# A nanobody against a LysR substrate-binding domain

A proline sits at the centre of this site, in a mostly nonpolar loop that offers a binder both carbon surface to pack against and backbone groups to hydrogen bond with. The target is a LysR substrate-binding domain-containing protein from Pseudomonas, and the binder is a nanobody of 116 residues.

Target sequence: MLHSSEQNPSLDALRKDIADIVILPATVVGEHYLEHHQWSDHYVLVAARNEQAAQRSFVERVQNARYVAWRHPGIERLHQQLAAAQVRLVHRGELSCLETLLDLVAKRHCISILPSALLSAHAGDVQQIALPLPVTRQISIVARPTSLLSNAANAVIQALKKPPCLPVQRY

Starting nanobody: EVQLVESGGGQVETGGSLRLSCQASGSYSSIQFMAWFRQRPGKEREFVATIEVLDGAATYGSSVKGRFTISRDNAKSTVYLQMNSLKPEDTAVYYCYASSPRSISWGQGTQVTVSS

Modelled complex:
Amino acid sequence: MLHSSEQNPSLDALRKDIADIVILPATVVGEHYLEHHQWSDHYVLVAARNEQAAQRSFVERVQNARYVAWRHPGIERLHQQLAAAQVRLVHRGELSCLETLLDLVAKRHCISILPSALLSAHAGDVQQIALPLPVTRQISIVARPTSLLSNAANAVIQALKKPPCLPVQRY
Amino acid sequence: EVQLVESGGGQVETGGSLRLSCQASGSYSSIQFMAWFRQRPGKEREFVATIEVLDGAATYGSSVKGRFTISRDNAKSTVYLQMNSLKPEDTAVYYCYASSPRSISWGQGTQVTVSS
């Protein structure tokens, strides 16, 4: 399987002064920026909505489906934690485009494991299934130090810190 | 949201047994897994055992397999960890964990100390 490290275009935008504030996983934040705030986001198994099956165990779902990983920062940690808990997946590949991956899941071509915050109640034909272990990632508001930001940028950061006003997933 | 309360921790001699309990309150019907994790002094938190609420299927960490048994009583919204043949290496804070599609929850932890 051929794959490359995902570029972090959000940090590039901050470096090039295109953006004042970016929201990204904390594992990719460099030393020249400050993390102004963090949330926790947990991972879930994502499968096509199955309106005919009442309930299936987690093991039945993962052993009977092809797994396609979402290529993102944190993928190695995710797979290490799953392996440590003896979660056996039938790996078939990776995709970096989340929308394409969700479409494949909805069309019953594969299952995946994705951060819950990236999935909306309107994701159509997908369902979320809990994992047997806590796998989480931290999502950070990253910007230059407060003294280097405009009042408007600082006000946006303060507004983003209010629970449950954490970032809303788009369709 | 689910709140988890652990009990049953304490001190025990090597070779002894303890039974931990974790009672869930709130939206128990949405919980798909309950589990135990532990954090030994100076170590990262590690997986101990998990049980699927629906069918009772259990999985164990390699260091406790054969000595520990996880079980559940859905009528009491409670999960148990029976710990037998305890060793000094089992000394840790034991945390209860619950997961549903929308959220995860942790207990406050209970101390288990195994003396020589």
């Amino acid at each position: 399987m051929l794959h490359s490290s995902e570029q972090n275009p959000s940090l590039d935008a901050l470096r090039k002064d295109i953006a004042d504030i970016v929201i990204l996983p904390a594992t990719v934040v460099g030393e020249h920026y400050l993390e102004h705030h963090q949330w926790s986001d947990h991972y879930v198994l994502v499968a096509a909505r199955n309106e005919q099956a009442a309930q299936r165990s987690f093991v039945e779902r993962v052993q009977n489906a092809r797994y396609v990983a979402w290529r993102h920062p944190g993928i190695e940690r995710l797979h290490q934690q799953l392996a440590a808990a003896q979660v056996r997946l039938v790996h078939r590949g990776e995709l970096s485009c989340l929308e394409t991956l969700l479409d494949l899941v909805a069309k019953r071509h594969c299952i995946s494991i994705l951060p819950s915050a990236l999935l909306s109640a309107h994701a159509g034909d997908v369902q979320q299934i809990a994992l047997p272990l806590p796998v989480t990632r931290q999502i950070s508001i990253v910007a230059r130090p407060t003294s280097l930001l405009s009042n408007a940028a600082n006000a946006v950061i303060q507004a983003l810190k209010k629970p449950p006003c954490l970032p809303v997933q788009r369709y | 949201e689910v709140q988890l309360v652990e009990s049953g921790g304490g001190q025990v001699e090597t070779g002894g047994s303890l039974r931990l309990s974790c009672q869930a309150s709130g939206s128990y019907s949405s919980i798909q897994f309950m589990a135990w994790f532990r954090q030994r002094p100076g170590k990262e938190r590690e997986f101990v055992a998990t049980i699927e609420v629906l069918d009772g299927a259990a999985t164990y960490g390699s260091s406790v397999k054969g000595r520990f048994t996880i079980s559940r009583d859905n009528a009491k919204s409670t999960v148990y960890l029976q710990m037998n043949s305890l060793k000094p290496e089992d000394t840790a804070v034991y945390y209860c964990y619950a997961s549903s599609p929308r959220s995860i929850s942790w207990g406050q932890g209970t101390q288990v100390t195994v003396s020589s």

All structures here are computed, and so is every verdict on whether a change helps, harms or preserves binding. Numbering runs sequentially along each chain, not by an antibody scheme.

The proline is target Pro132, in the loop from Ala130 to Pro134. Nearby on the target lie strand residues His42, Gln128 and Ile129, and patches around Phe58 and Ala85. Every substitution is in the nanobody, and each mutant is built on and compared with the incumbent, the best design so far.

## The CDR loops and their partners

We begin with Phe33 to His in CDR1, where the phenyl ring rests against target Phe58, Ala130, Leu131 and Pro132. Placed in the incumbent, the substitution shifts predicted binding unfavorably. The mutant cannot be positioned with confidence, so we have no contacts to read, though a smaller, more polar ring may suit this nonpolar surface less well.

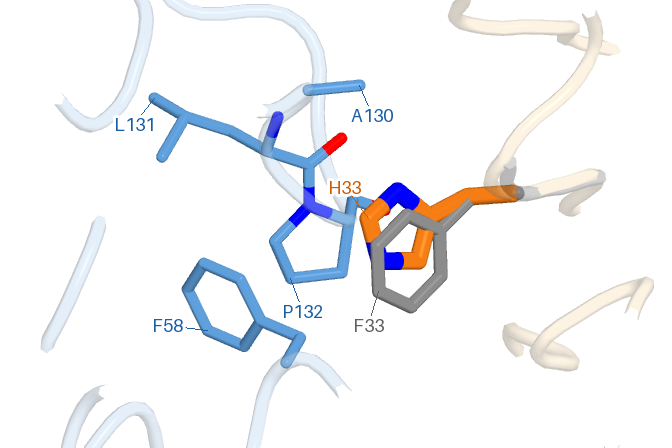
Phe33 to His, overlaid on the earlier design's pose near target Phe58 and Pro132, with the old side chain gray, the new one orange and target residues blue. Each close-up shows one of several predicted models, with close polar atoms joined by dashes; the text follows the consensus of the predictions, so the two can differ.

Asp55 to Thr alters a CDR2 residue that only grazes target Ser57. Predicted binding by this mutant far surpasses that of the incumbent, which it replaces. Threonine packs against Ser57, while framework Phe47 loses touch with target Ala85. Trading a charge that is costly to desolvate for a neutral side chain with a methyl group probably helps, although the contacts hardly explain so large a gain.

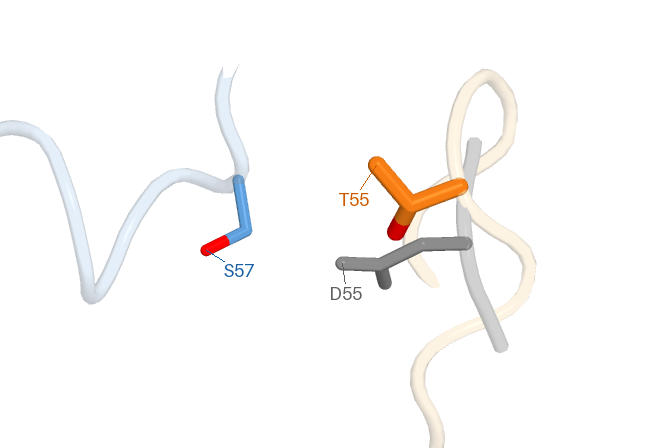
Asp55 to Thr beside target Ser57.

Pro101 to Val falls in CDR3, where proline lies against target Gln128 and its backbone hydrogen bonds to target His42. Benchmarked against the incumbent, the mutant ranks lower for predicted binding. Valine keeps these interactions and adds target Ile129, and binder Thr59 picks up target Gln86. The contacts do not account for the decline.

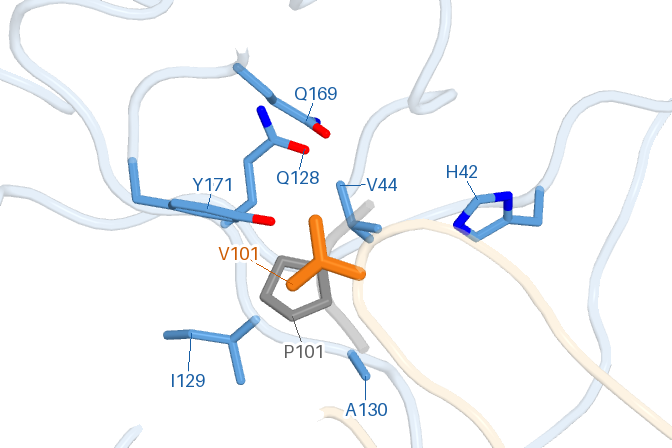
Pro101 to Val among target His42, Val44, Gln128 and Ile129.

Ser103 to Thr changes a CDR3 residue that just brushes target His42. Computed binding after the substitution is about the same, and the incumbent stays. Threonine reaches target Val168, a peripheral contact that seems to be worth little.

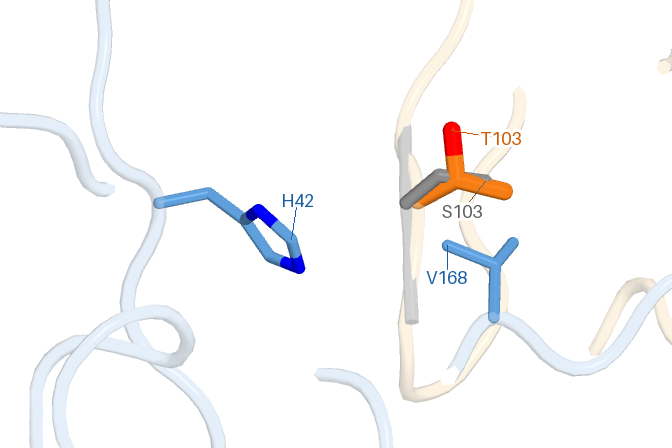
Ser103 to Thr near target His42 and Val168.

## Around target Ala130

Phe33 to Tyr adds a hydroxyl to the ring that meets target Phe58 and Ala130 through Pro132. This CDR1 substitution weakens predicted binding. Tyrosine has the same neighbors and gains no hydrogen bond, so the likely cost is a polar group left unsatisfied in nonpolar surroundings.

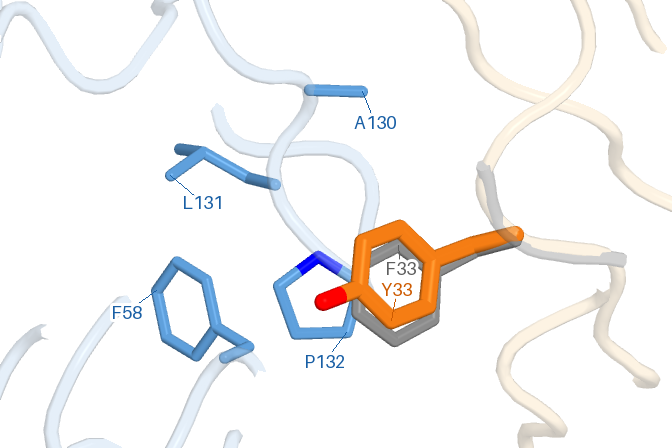
Phe33 to Tyr against target Phe58, Ala130, Leu131 and Pro132.

The next mutant combines Gln32 to Phe with Pro101 to His. Gln32 touches target Ala130 and hydrogen bonds to its backbone, while Pro101 meets target His42 and Gln128. Together the substitutions shift predicted binding sharply for the worse, and no reliable pose emerges. Phenylalanine cannot make glutamine's side-chain hydrogen bond, and both new rings may crowd the site, but we cannot divide the blame.

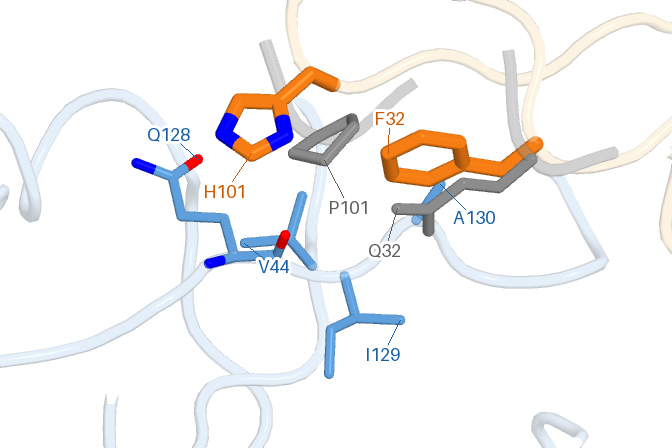
Gln32 to Phe and Pro101 to His near target Gln128, Ile129 and Ala130.

Pro101 to Ile puts a branched side chain at the position facing target His42 and Gln128. Modelled binding by this mutant trails that of the incumbent. Like valine, isoleucine keeps proline's interactions and adds target Ile129, and Phe47 of the binder regains target Ala85. Extra nonpolar contact here evidently buys nothing, perhaps because it comes at the price of proline's rigid backbone.

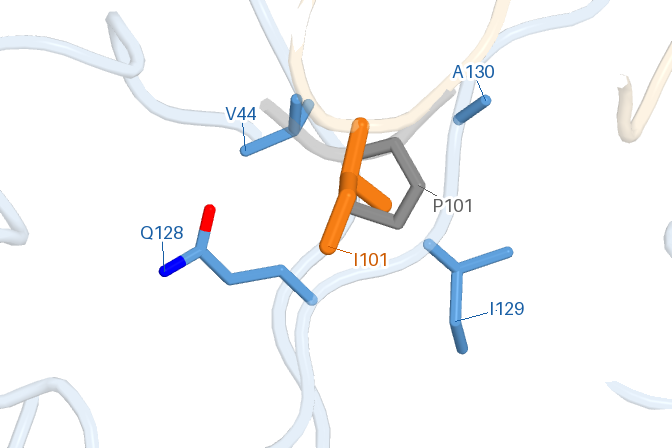
Pro101 to Ile near target Val44, Gln128, Ile129 and Ala130.

## Along the proline loop

Thr50 to Tyr replaces a CDR2 residue that hydrogen bonds to the backbone of target Pro132. Set against the incumbent, the mutant ranks higher for predicted binding and is carried forward. The hydrogen bond is gone, and tyrosine packs against Pro132 instead. Aromatic rings pair well with proline, and this broader contact plausibly outweighs the lost bond.

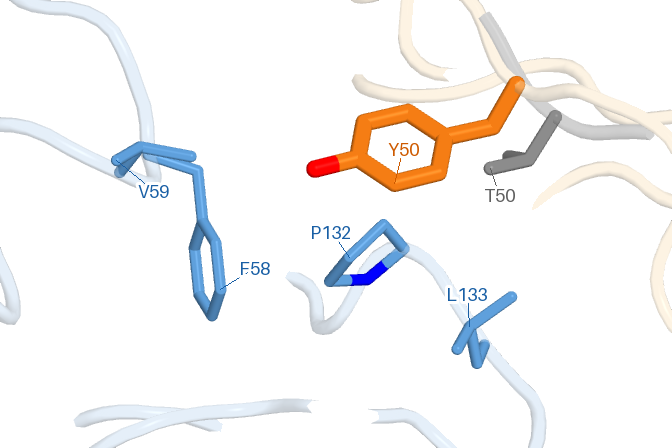
Thr50 to Tyr near target Phe58, Val59, Pro132 and Leu133.

Ser100 to Tyr enlarges a CDR3 residue that skims target His42 and Ala130. Binding afterward is predicted to be weaker. Tyrosine makes no firmer contact than serine, so its bulk earns nothing, but the contacts leave the loss itself unexplained.

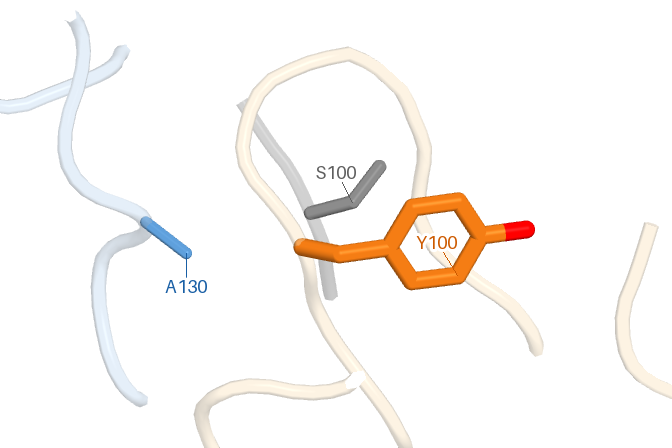
Ser100 to Tyr beside target Ala130.

Ser99 to Gly comes paired with Ile104 to Lys. Ser99 hydrogen bonds to the backbone of target Leu131, and Ile104 leans on target His42. These CDR3 substitutions greatly weaken computed binding. Glycine loses the bond and scarcely reaches target Ala130, while lysine still lies against His42. The missing bond, a looser loop or the new charge could each be responsible.

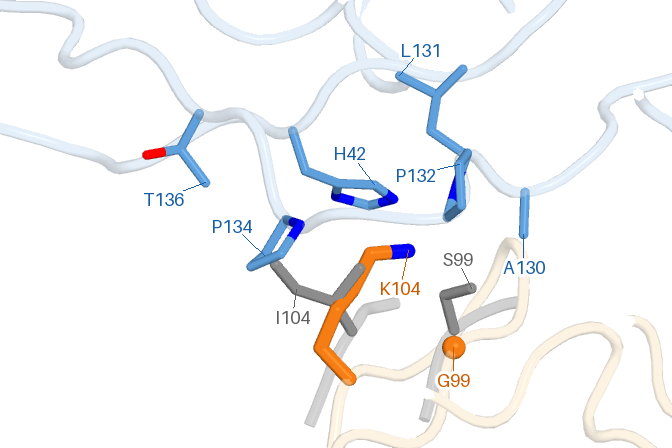
Ser99 to Gly and Ile104 to Lys near target His42, Ala130, Leu131 and Pro134.

Gln32 to Tyr with Phe33 to Val changes both the hydrogen bond partner of target Ala130 and the ring between target Phe58 and Pro132. Introduced into the incumbent, the pair shifts predicted binding strongly downward. The model finds no trustworthy placement. Disturbing adjacent anchors may leave CDR1 without a foothold, though their separate effects are hidden.

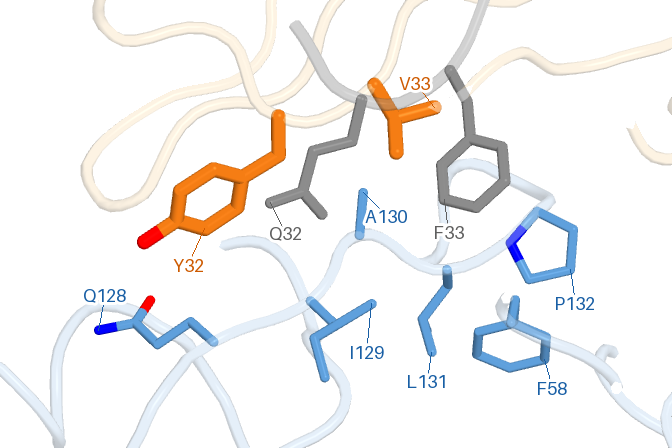
Gln32 to Tyr and Phe33 to Val near target Phe58, Ala130 and Pro132.

Phe33 to His now returns in the incumbent bearing Thr55 and Tyr50, where phenylalanine still covers target Phe58 and Ala130 through Pro132. Predicted binding by the mutant falls short of the incumbent's. This time there is a pose: histidine keeps those partners and hydrogen bonds to the Ala130 backbone. The new bond apparently does not repay the loss of nonpolar surface in this design.

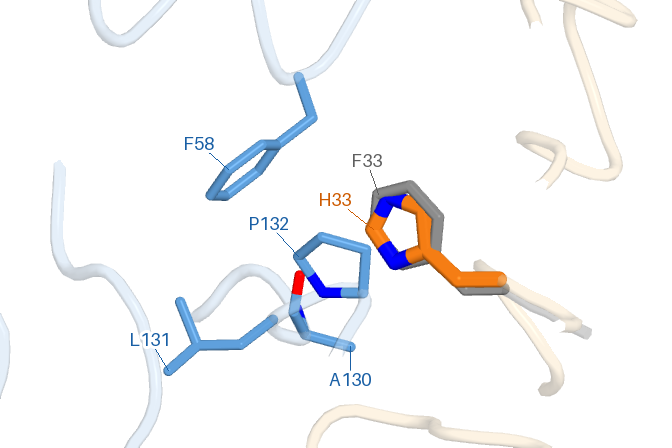
Phe33 to His against target Phe58, Ala130, Leu131 and Pro132.

## The strand edge and the loop beyond it

Gln32 to Arg puts a long, charged side chain where glutamine hydrogen bonds to the backbone of target Ala130. Compared with the incumbent, the mutant ranks lower for predicted binding. Arginine still touches Ala130 but makes no such bond. This single substitution suggests that the length and geometry of glutamine's amide matter.

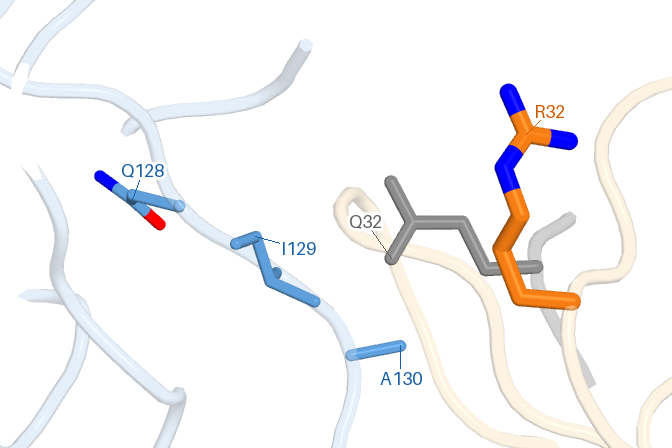
Gln32 to Arg near target Gln128, Ile129 and Ala130.

Pro101 to Val is also revisited, now with Tyr50 present and proline still meeting target His42 and Gln128. Predicted binding after the substitution is about the same, so proline stays. Valine again keeps those contacts and adds target Ile129. Any advantage of proline therefore seems to depend on the rest of the design.

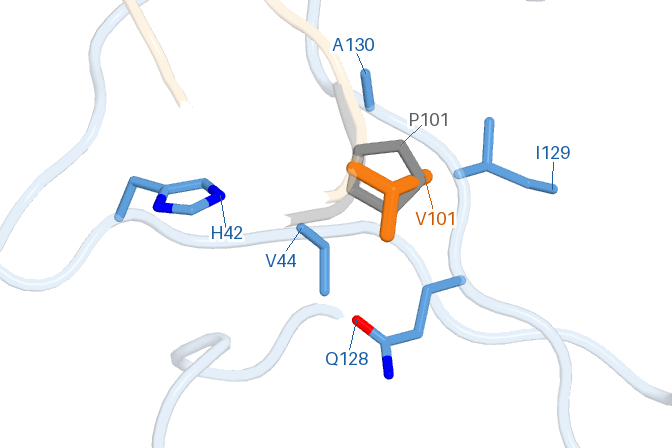
Pro101 to Val near target His42, Gln128, Ile129 and Ala130.

Ala57 to Val in CDR2 is made together with Tyr97 to Phe in CDR3. The alanine has no consistent target contact, and the tyrosine lies on target Leu133 and Pro134. The pair strengthens predicted binding, and the mutant becomes the incumbent. Binder Val57 meets target Ser57, Phe97 adds target Pro132 to tyrosine's partners, and binder Phe47 gains target Ala84 and Gln86. Closer nonpolar packing is a reasonable explanation, but neither substitution can be credited alone.

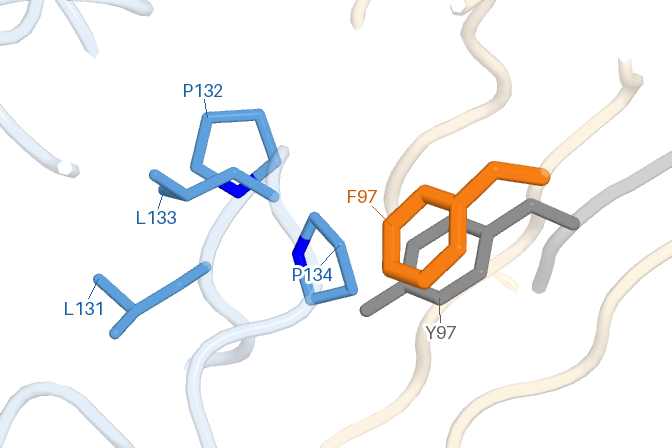
Tyr97 to Phe beside target Leu131, Pro132, Leu133 and Pro134.

Phe33 to His and Pro101 to Val are next combined, replacing the ring between target Phe58 and Pro132 and the proline beside target His42 and Gln128. Modelled binding by this mutant resembles that of the incumbent, which is retained. The old contacts persist, histidine bonds to the target Ala130 backbone, and valine adds target Ile129. Histidine's earlier penalty is thus not universal, and the contacts do not reveal why it disappears here.

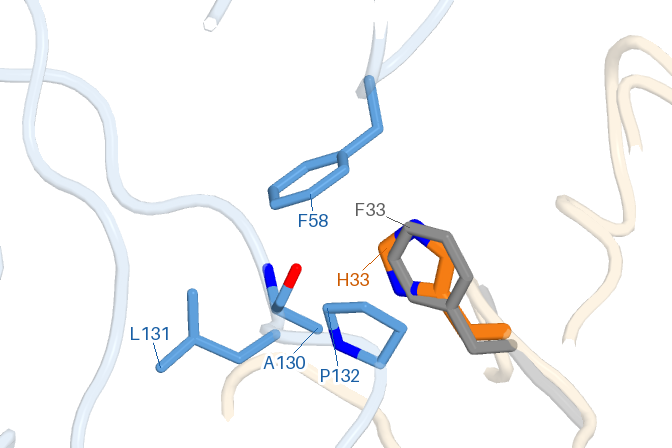
Phe33 to His in the double mutant, near target Phe58, Ala130, Leu131 and Pro132.

Phe33 to Val, on its own, removes the ring spanning target Phe58 and Ala130 through Pro132. Benchmarked against the incumbent, it ranks lower for computed binding. Valine reaches only Pro132, and binder Phe47 loses target Ala84 and Gln86. Being nonpolar seems insufficient without the breadth of a ring.

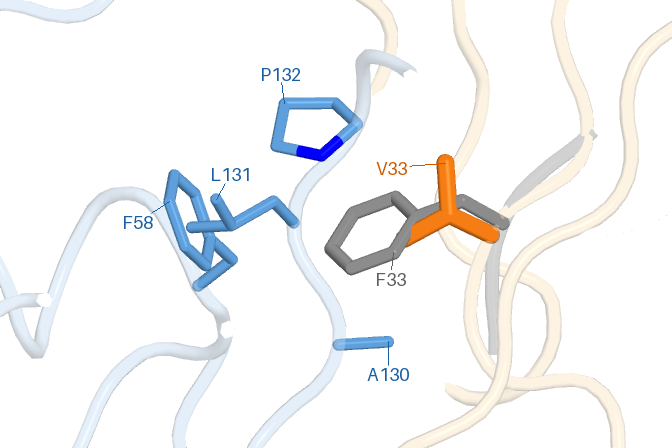
Phe33 to Val near target Phe58, Ala130, Leu131 and Pro132.

Phe97 to Trp enlarges the ring lying on target Pro132, Leu133 and Pro134. Binding after this substitution is expected to be weaker. Tryptophan keeps the same partners, but binder Phe47 loses target Ala84 and Gln86. The larger ring may nudge the neighboring framework out of position.

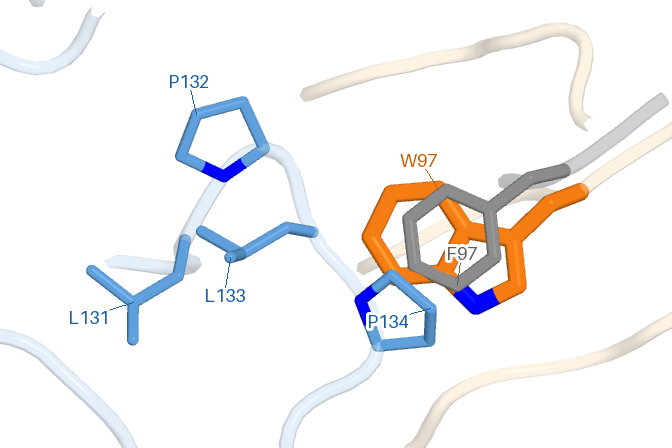
Phe97 to Trp beside target Leu131, Pro132, Leu133 and Pro134.

## What the target wants

The best design carries Thr50 to Tyr, Asp55 to Thr, Ala57 to Val and Tyr97 to Phe. Its predicted binding is far better than the starting nanobody's, and its modelled interface is moderately confident.

Final nanobody: EVQLVESGGGQVETGGSLRLSCQASGSYSSIQFMAWFRQRPGKEREFVAYIEVLTGVATYGSSVKGRFTISRDNAKSTVYLQMNSLKPEDTAVYYCFASSPRSISWGQGTQVTVSS

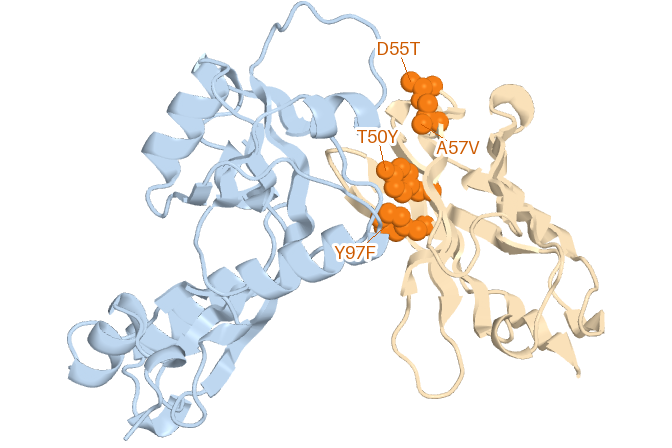
The whole final complex, with the target pale blue, the binder pale orange and side chains that differ from the start as orange spheres.

The predictions favor aromatic packing around target Pro132, supplied by binder Phe33, Tyr50 and Phe97. Framework Phe37 and Trp106 extend this cover toward target Pro134, and Phe47 meets target Ala84 through Gln86, though none of these was varied. Near target Ser57, the predictions favor small, neutral, branched side chains: Thr55 most clearly, and Val57 only as part of a pair.

They also favor keeping hydrogen bonds to the target backbone, from Gln32 to Ala130 and, on less direct evidence, from Ser99 to Leu131. Binder Glu52, never varied, makes a similar bond to target Phe58. Proline is the safest choice at binder position 101, although valine can match it.

In the binder, the predictions argue against aspartate at 55, arginine at 32, extra bulk at 97 or 100, and a smaller or more polar residue at 33, where histidine is tolerated in just one combination. Added contacts at the margins, with target Ile129 or Val168, bring no predicted gain.